Designing a nanobody against ribosomal protein L19

The target is 50S ribosomal protein L19 from the Parcubacteria group.

Target sequence: MSAVKTDTKEQIGMPDVKPGMVVRVVQAFVDDKGKEINKAFRGIVIARKHGNEIGATFTVRGEASGQIIEKIFPIHSPMVKKIEVIGESKTRRSKLYFIRELSPNKIRKKLKTKYTAKK

Starting nanobody, numbered sequentially along the chain: QVQLQESGGGLVQAGGSLRLSCAASGNLSSIYLMGWYRQAPGKERELVAGIYGNGNTLYADSVKGRFTISRDNAKNTVYLQMNSLKPEDTAVYYCAVMAVLRGRTITLEYYWGQGTQVTVSS

Predicted structure:
Amino acid sequence: MSAVKTDTKEQIGMPDVKPGMVVRVVQAFVDDKGKEINKAFRGIVIARKHGNEIGATFTVRGEASGQIIEKIFPIHSPMVKKIEVIGESKTRRSKLYFIRELSPNKIRKKLKTKYTAKK
Amino acid sequence: QVQLQESGGGLVQAGGSLRLSCAASGNLSSIYLMGWYRQAPGKERELVAGIYGNGNTLYADSVKGRFTISRDNAKNTVYLQMNSLKPEDTAVYYCAVMAVLRGRTITLEYYWGQGTQVTVSS
Repeated sequence: MSAVKTDTKEQIGMPDVKPGMVVRVVQAFVDDKGKEINKAFRGIVIARKHGNEIGATFTVRGEASGQIIEKIFPIHSPMVKKIEVIGESKTRRSKLYFIRELSPNKIRKKLKTKYTAKK
Repeated sequence: QVQLQESGGGLVQAGGSLRLSCAASGNLSSIYLMGWYRQAPGKERELVAGIYGNGNTLYADSVKGRFTISRDNAKNTVYLQMNSLKPEDTAVYYCAVMAVLRGRTITLEYYWGQGTQVTVSS
């Protein structure tokens, strides 16, 4: 993803979260005492549903505690605090569900992710 | 690093109107989305209205036709005109901004105001 130094006239110069991006999502949770706790989840965006509608979501596939996990995040949720884009693949697909059936090697070959952060 | 200054809340009779404003300032590269959320006692915070930099808007079904969001891009200020207010609109209204931050990575980060109380008496 290319960064734009000048403000984009119609769009603020940044595309929405879309499939193929590798992201780190910081989400807030409220514990049983009412205290807010932030947790991060890192993975590849495999789907975006409902565009920019109020109920729009994106699905992130990642690994936690040695397990492959998919999480669905409502884009407009007040509990989504931060989305850091750390990489982007060159896929033309709007859904990446097919990677569920691929080995990590095949996923790397198919998506050819370019990372914008050094980890 | 983004500061939000909200104003315009208060007490109003049912059927009345209020206008909220929220000015964003700070060291961000660009603002992607500005909007208003509300939280009534005992309920979850919900998106009420939002506006993108290109002027496209979105509204919760419960406020469509009664609330209008607008933005002054030069001042990074968003306004919420609230007409035909109902007691169910009573809540703390929070300004929210999604900003694009450019450094080693590109980050979409959400910022929140402190909230302003809107109370609609019957």

All structures and binding effects described here are computed predictions, with no experimental measurement behind them.

Problem: Does V100P+T107I compromise binding relative to the starting design?

Solution: Yes, it is predicted to. In the binder's third binding loop, CDR3, proline restricts the backbone and isoleucine replaces a small polar side chain. Neither the start nor the variant has a reliable placement on the target, so contacts cannot explain the loss.

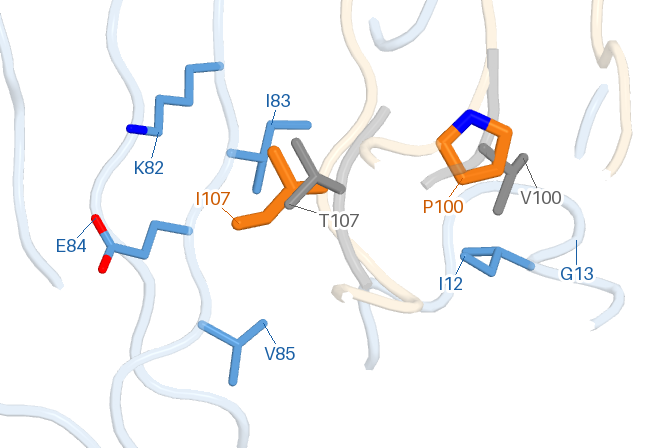
V100P+T107I in an overlay near target I12 and K82 to V85, with old side chains gray, new ones orange and target residues blue. Only one of the repeated predictions is pictured each time, with dashes for its possible hydrogen bonds; only those that persist from model to model count as bonds in the text.

Problem: How does R102D look for binding?

Solution: Poor; predicted binding deteriorates. The change turns a positive charge in CDR3 negative, but with no dependable binding arrangement, the loss cannot be traced to any target residue.

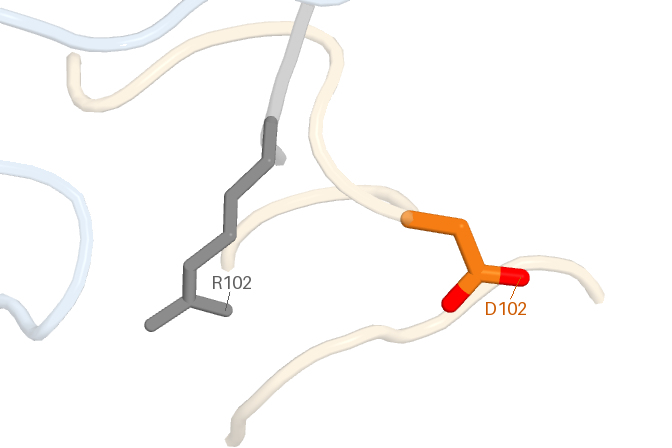
R102D in an overlay, with no target residue near enough to draw.

Problem: Does L58G+R102Y make the nanobody bind the target better?

Solution: No, it is predicted to bind worse. The second binding loop, CDR2, gives up a hydrophobic side chain while CDR3 trades a charge for an aromatic ring. The placement remains uncertain, and either change could be responsible.

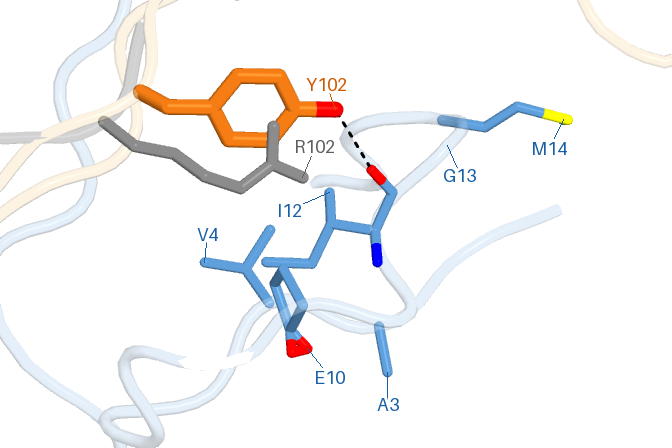
R102Y with target A3, V4, E10 and I12 to M14.

Problem: Is L33W+Y52F+L58K a gain, a loss or a wash?

Solution: A predicted loss. These changes add bulk to the first loop, CDR1, and remove a hydroxyl and add a positive charge in CDR2. No clear interface emerges to show which matters.

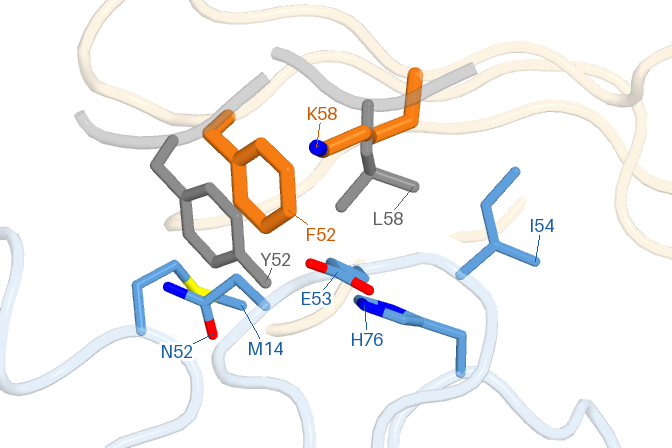
Y52F+L58K with target M14, N52, E53, I54 and H76.

Problem: Does Y32L compromise binding relative to the best design so far?

Solution: No, predicted binding roughly matches it. Swapping this CDR1 ring for leucine makes little difference in a binder that has no settled site. The starting design stays in place.

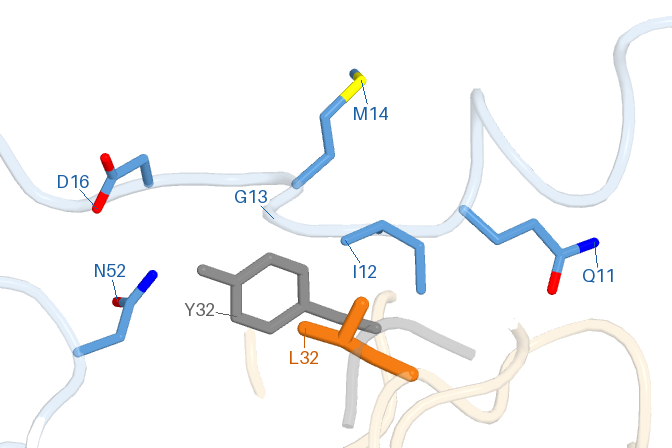
Y32L with target Q11 to M14, D16 and N52.

Problem: How does binding look with S29D+I106P?

Solution: Poor; modelled binding weakens. CDR1 gains a negative charge and CDR3 a more constrained backbone, with no trustworthy contacts to explain the result.

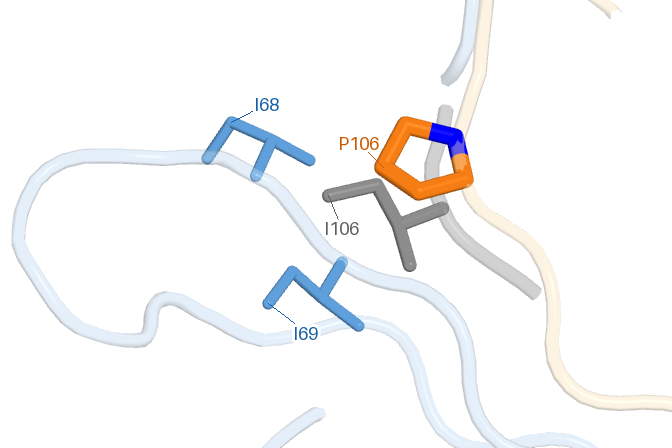
I106P in an overlay with target I68 and I69.

Problem: Does N54Y+T105I+L108P improve binding?

Solution: No, binding is expected to fall. Two small polar side chains become more hydrophobic, and proline removes a backbone hydrogen bond donor from CDR3. The binder's position is still unresolved, and so is the cause.

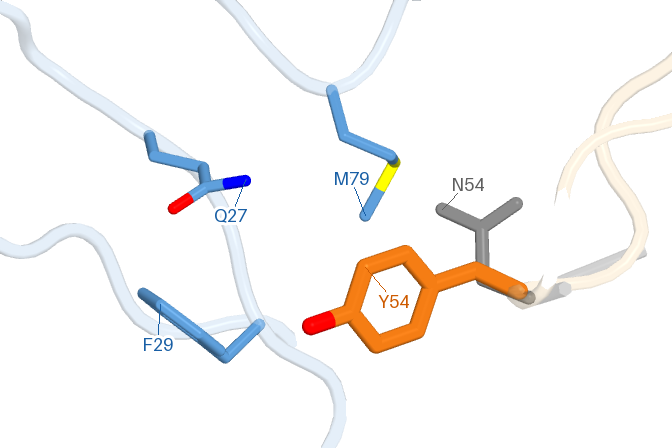
N54Y in an overlay with target Q27, F29 and M79.

Problem: A quick check on R104T+I106R+Y110D: gain, loss or wash?

Solution: Loss, by the prediction. Within CDR3, a positive charge moves two positions along and an acid replaces an aromatic residue. Again there is no firm interface to interpret.

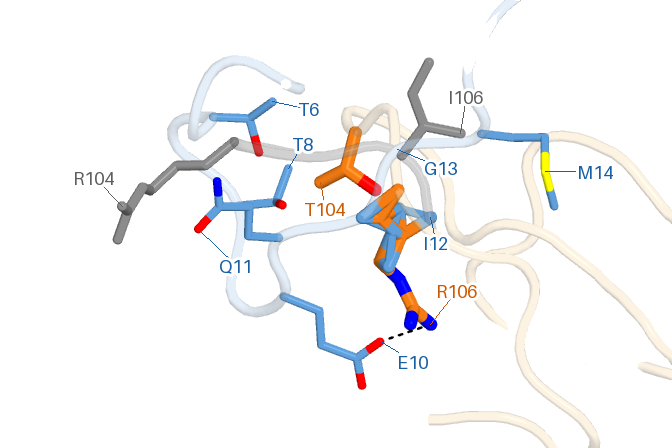
R104T+I106R in an overlay with target T6, T8 and E10 to M14.

Problem: Does N54S+L58A weaken binding compared with the best design so far?

Solution: Yes, computed binding suffers. Shortening these two CDR2 side chains leaves the binder without a convincing site. The starting sequence is still the best design so far.

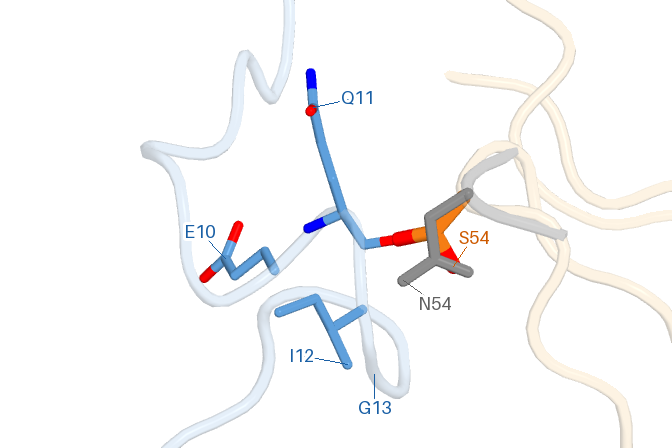
N54S with target E10, Q11, I12 and G13.

Problem: How does T57I look for binding?

Solution: Very promising: predicted binding improves greatly, and T57I is carried forward. The binder now takes a well-defined position, yet I57 in CDR2 makes no lasting contact with the target. Isoleucine keeps threonine's branched shape while being larger and nonpolar, so it may act indirectly, by changing how the loop sits.

Its neighbors do the touching. Binder N54 rests against target I12, and binder L58 against target I54. Binder Y52 lies against target N52 and H76, hydrogen bonding to the backbone of the first and also to the second. In CDR3, binder I106 pairs its backbone with that of target V85, and binder T105 hydrogen bonds to target E84.

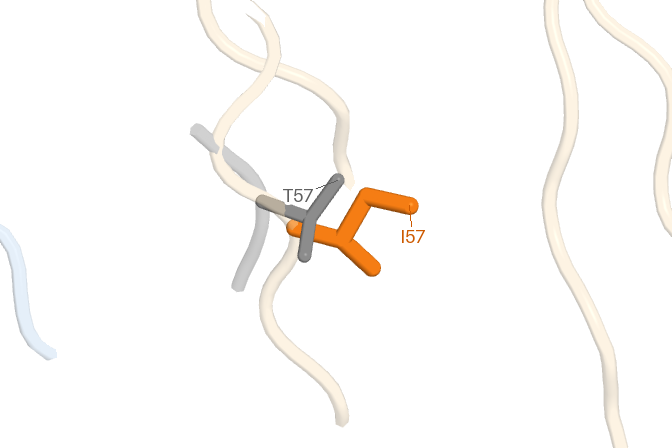
T57I, with no target residue near enough to draw.

Problem: Does N54D+N56D+L58H make the nanobody bind better?

Solution: No, it is predicted to bind far worse, and the defined placement disappears. Binder N54 and L58 had been touching target I12 and I54, while binder N56 had no consistent partner. An acid and a polar ring plausibly suit those two isoleucines poorly, though the three changes cannot be separated.

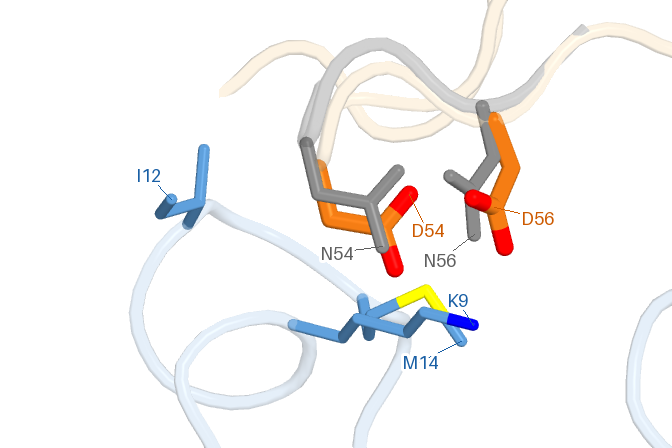
N54D+N56D in an overlay with target K9, I12 and M14.

Problem: Is Y52K+I106P a gain, a loss or a wash?

Solution: A predicted gain, and both changes are kept. Binder position 52 gives up the tyrosine's contacts with target N52 and H76, and the lysine hydrogen bonds to the backbone of target G51 instead. It also sits near target R48, a potentially unfavorable meeting of positive charges.

Binder P106 keeps the backbone hydrogen bond with target V85. Proline cannot donate such a bond, but its carbonyl can accept one, and its ring may steady the loop. Elsewhere, binder Y32 gains a hydrogen bond to target R48, binder L58 meets target E53, and binder Y110 meets target K82, while the bond from binder T105 to target E84 is lost. Neither change can take sole credit. I106P was earlier part of a losing pair, so that loss was a poor guide to its use here.

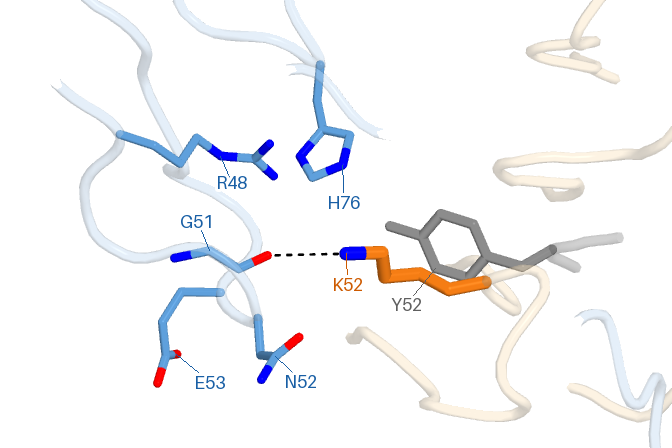
Y52K with target R48, G51, N52, E53 and H76.

Problem: Does K52F+G55R+L58I compromise binding relative to the best design so far?

Solution: Yes, severely in the prediction, and the binder can no longer be placed reliably. Phenylalanine's side chain cannot replace the hydrogen bond from binder K52 to target G51, and isoleucine reshapes the side chain that lay against target E53. Arginine adds bulk and charge at a glycine that had no stable contact. Any of these could unsettle CDR2.

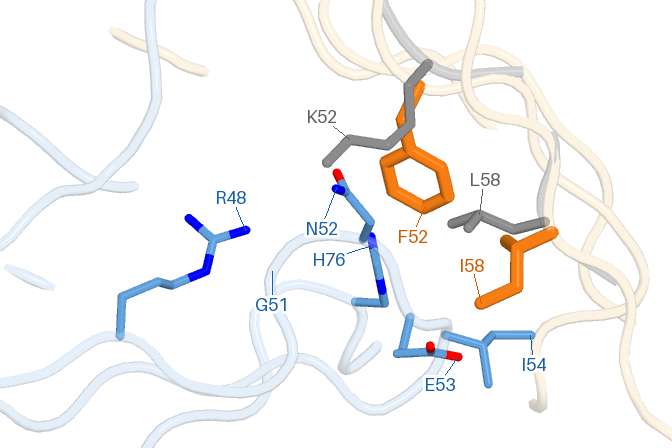
K52F+L58I in an overlay with target R48, G51 to I54 and H76.

Problem: How does binding look with G53E+N54T+E109Q?

Solution: Very poor; predicted binding drops sharply and the interface becomes uncertain. Binder G53 had just grazed target M14, with binder N54 resting on the same methionine, so a glutamate and a branched threonine may crowd that nonpolar spot. Binder E109 had lain against target K82, and glutamine removes a charge that may complement the lysine.

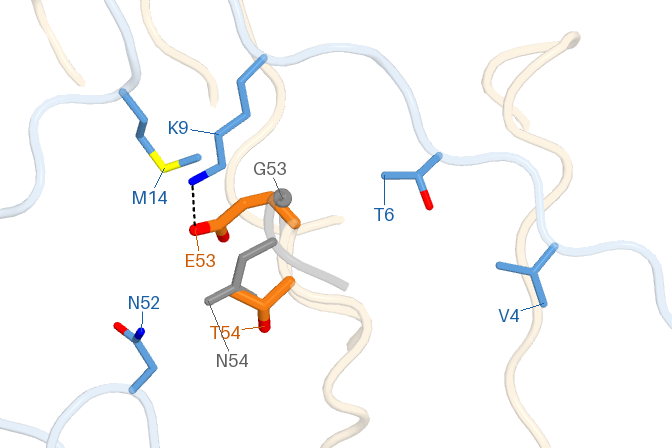
G53E+N54T with target V4, T6, K9, M14 and N52.

Problem: Does S29N+L58F+M98H strengthen binding?

Solution: No, modelled binding is much weaker, with no settled arrangement. Binder S29 had no regular partner, but binder L58 touched target E53 and binder M98 nestled against target I75 and H76. The new rings may fit poorly in this setting, although no single change is shown to be the cause.

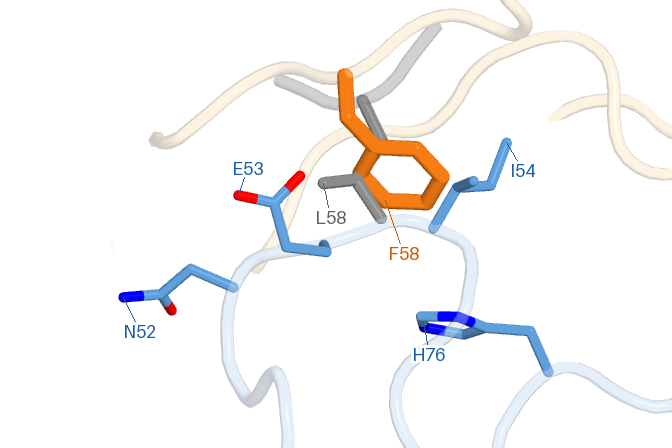
L58F in an overlay with target N52, E53, I54 and H76.

Problem: A quick check on L58P+V100L+R102S: gain, loss or wash?

Solution: A large predicted loss, and the placement falls into doubt. All three binder positions had touched the target: L58 at target E53, V100 at target P15, and R102 only faintly at that same proline. A proline in CDR2 may distort its backbone, and the longer leucine may disturb the fit of CDR3.

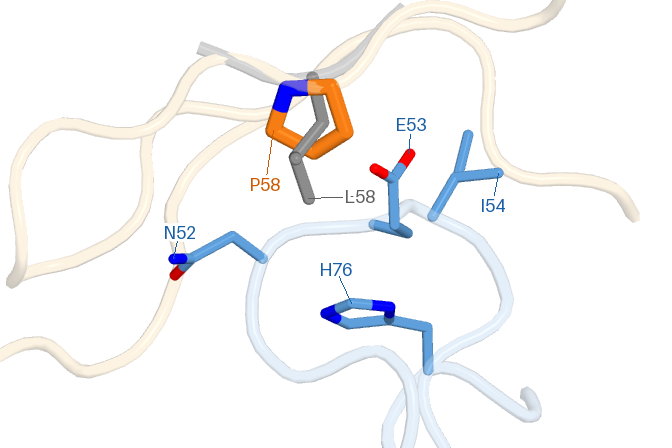
L58P in an overlay with target N52, E53, I54 and H76.

Problem: Does M98F compromise binding relative to the best design so far?

Solution: Yes, predicted binding falls steeply, and here a single change is responsible. The flexible methionine had fitted against target I75 and H76, whereas the variant has no dependable position. With the surrounding residues as they are, a rigid ring seems hard to accommodate. The best design so far remains T57I+Y52K+I106P.

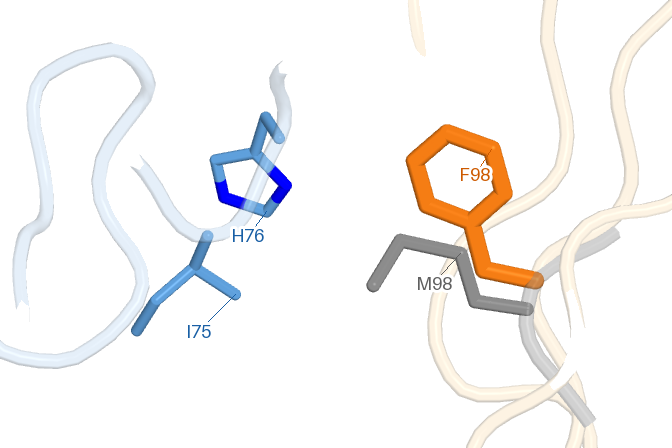
M98F with target I75 and H76.

Problem: How does M98F+L101T+Y110W look for binding?

Solution: Promising: predicted binding improves, and all three changes are kept. The binder shifts on the target, and its F98 lies against the hydrophobic target I83, leaving the methionine's old partners, I75 and H76. Binder Y110 had touched target V80, K81 and K82 and hydrogen bonded to the backbones of target I75 and K81. The larger W110 rests against target H76 and K81 and bonds to the backbone of target V80. Binder position 101 has no persistent contact before or after.

In the new arrangement, binder Y32 gains both packing and a hydrogen bond with target H76, and binder Y37 meets target P78. Since M98F alone is strongly disfavored, one or both of its companions must make the difference. Y110W is the likelier candidate because it touches the target, but no trial isolates it.

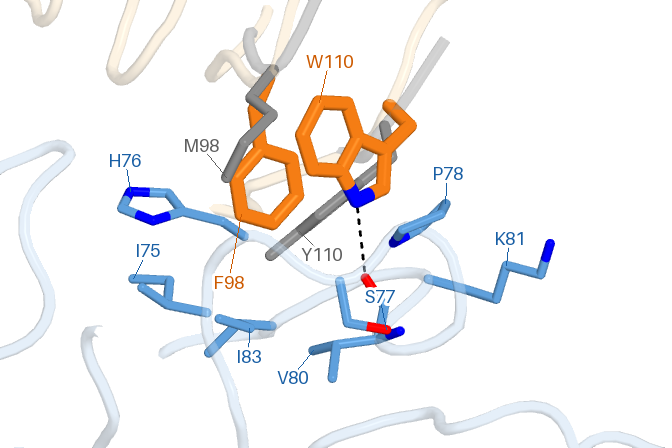
M98F+Y110W with target I75 to P78, V80, K81 and I83.

The best design overall carries Y52K+T57I+M98F+L101T+I106P+Y110W. It is predicted to bind far better than the start, with a confidently modelled interface.

Final sequence: QVQLQESGGGLVQAGGSLRLSCAASGNLSSIYLMGWYRQAPGKERELVAGIKGNGNILYADSVKGRFTISRDNAKNTVYLQMNSLKPEDTAVYYCAVFAVTRGRTPTLEWYWGQGTQVTVSS

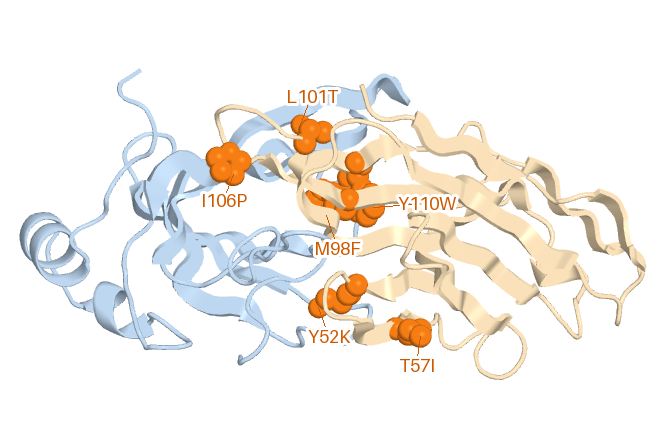
The whole final complex, with the target pale blue, the binder pale orange and the side chains that differ from the start as orange spheres.

What does this target want from a binder? The predictions favor a CDR3 that runs alongside the target strand from K81 to V85. Binder P106 and L108 make backbone hydrogen bonds with target V85 and I83, while binder T105, T107 and E109 offer polar side chains to target K82 and E84. Hydrophobic side chains at binder 98 and 108 cover target I83, and a large aromatic at binder 110 reaches target H76 and K81.

They also favor rings and nonpolar surface around the target loop holding H76 and P78. Binder Y32 uses its ring against target P15, D16, I75 and H76, and hydrogen bonds to target R48 and H76. The nanobody framework joins in, with Y37, R45 and W112 against target P78 and L47 against target I54 and H76, although these positions are never varied.

In CDR2, the predictions favor hydrogen bonding side chains at binder 52 and 56, facing target G51 and N52, and leucine at 58. Isoleucine at binder 57 is the one change that brings a large predicted gain alone, despite having no steady contact of its own.

The predictions argue against replacing binder L58 or N54, since every variant that does so loses, though always alongside other changes. They also disfavor the combinations that add acids to CDR2, and phenylalanine at binder 98 without the accompanying L101T+Y110W.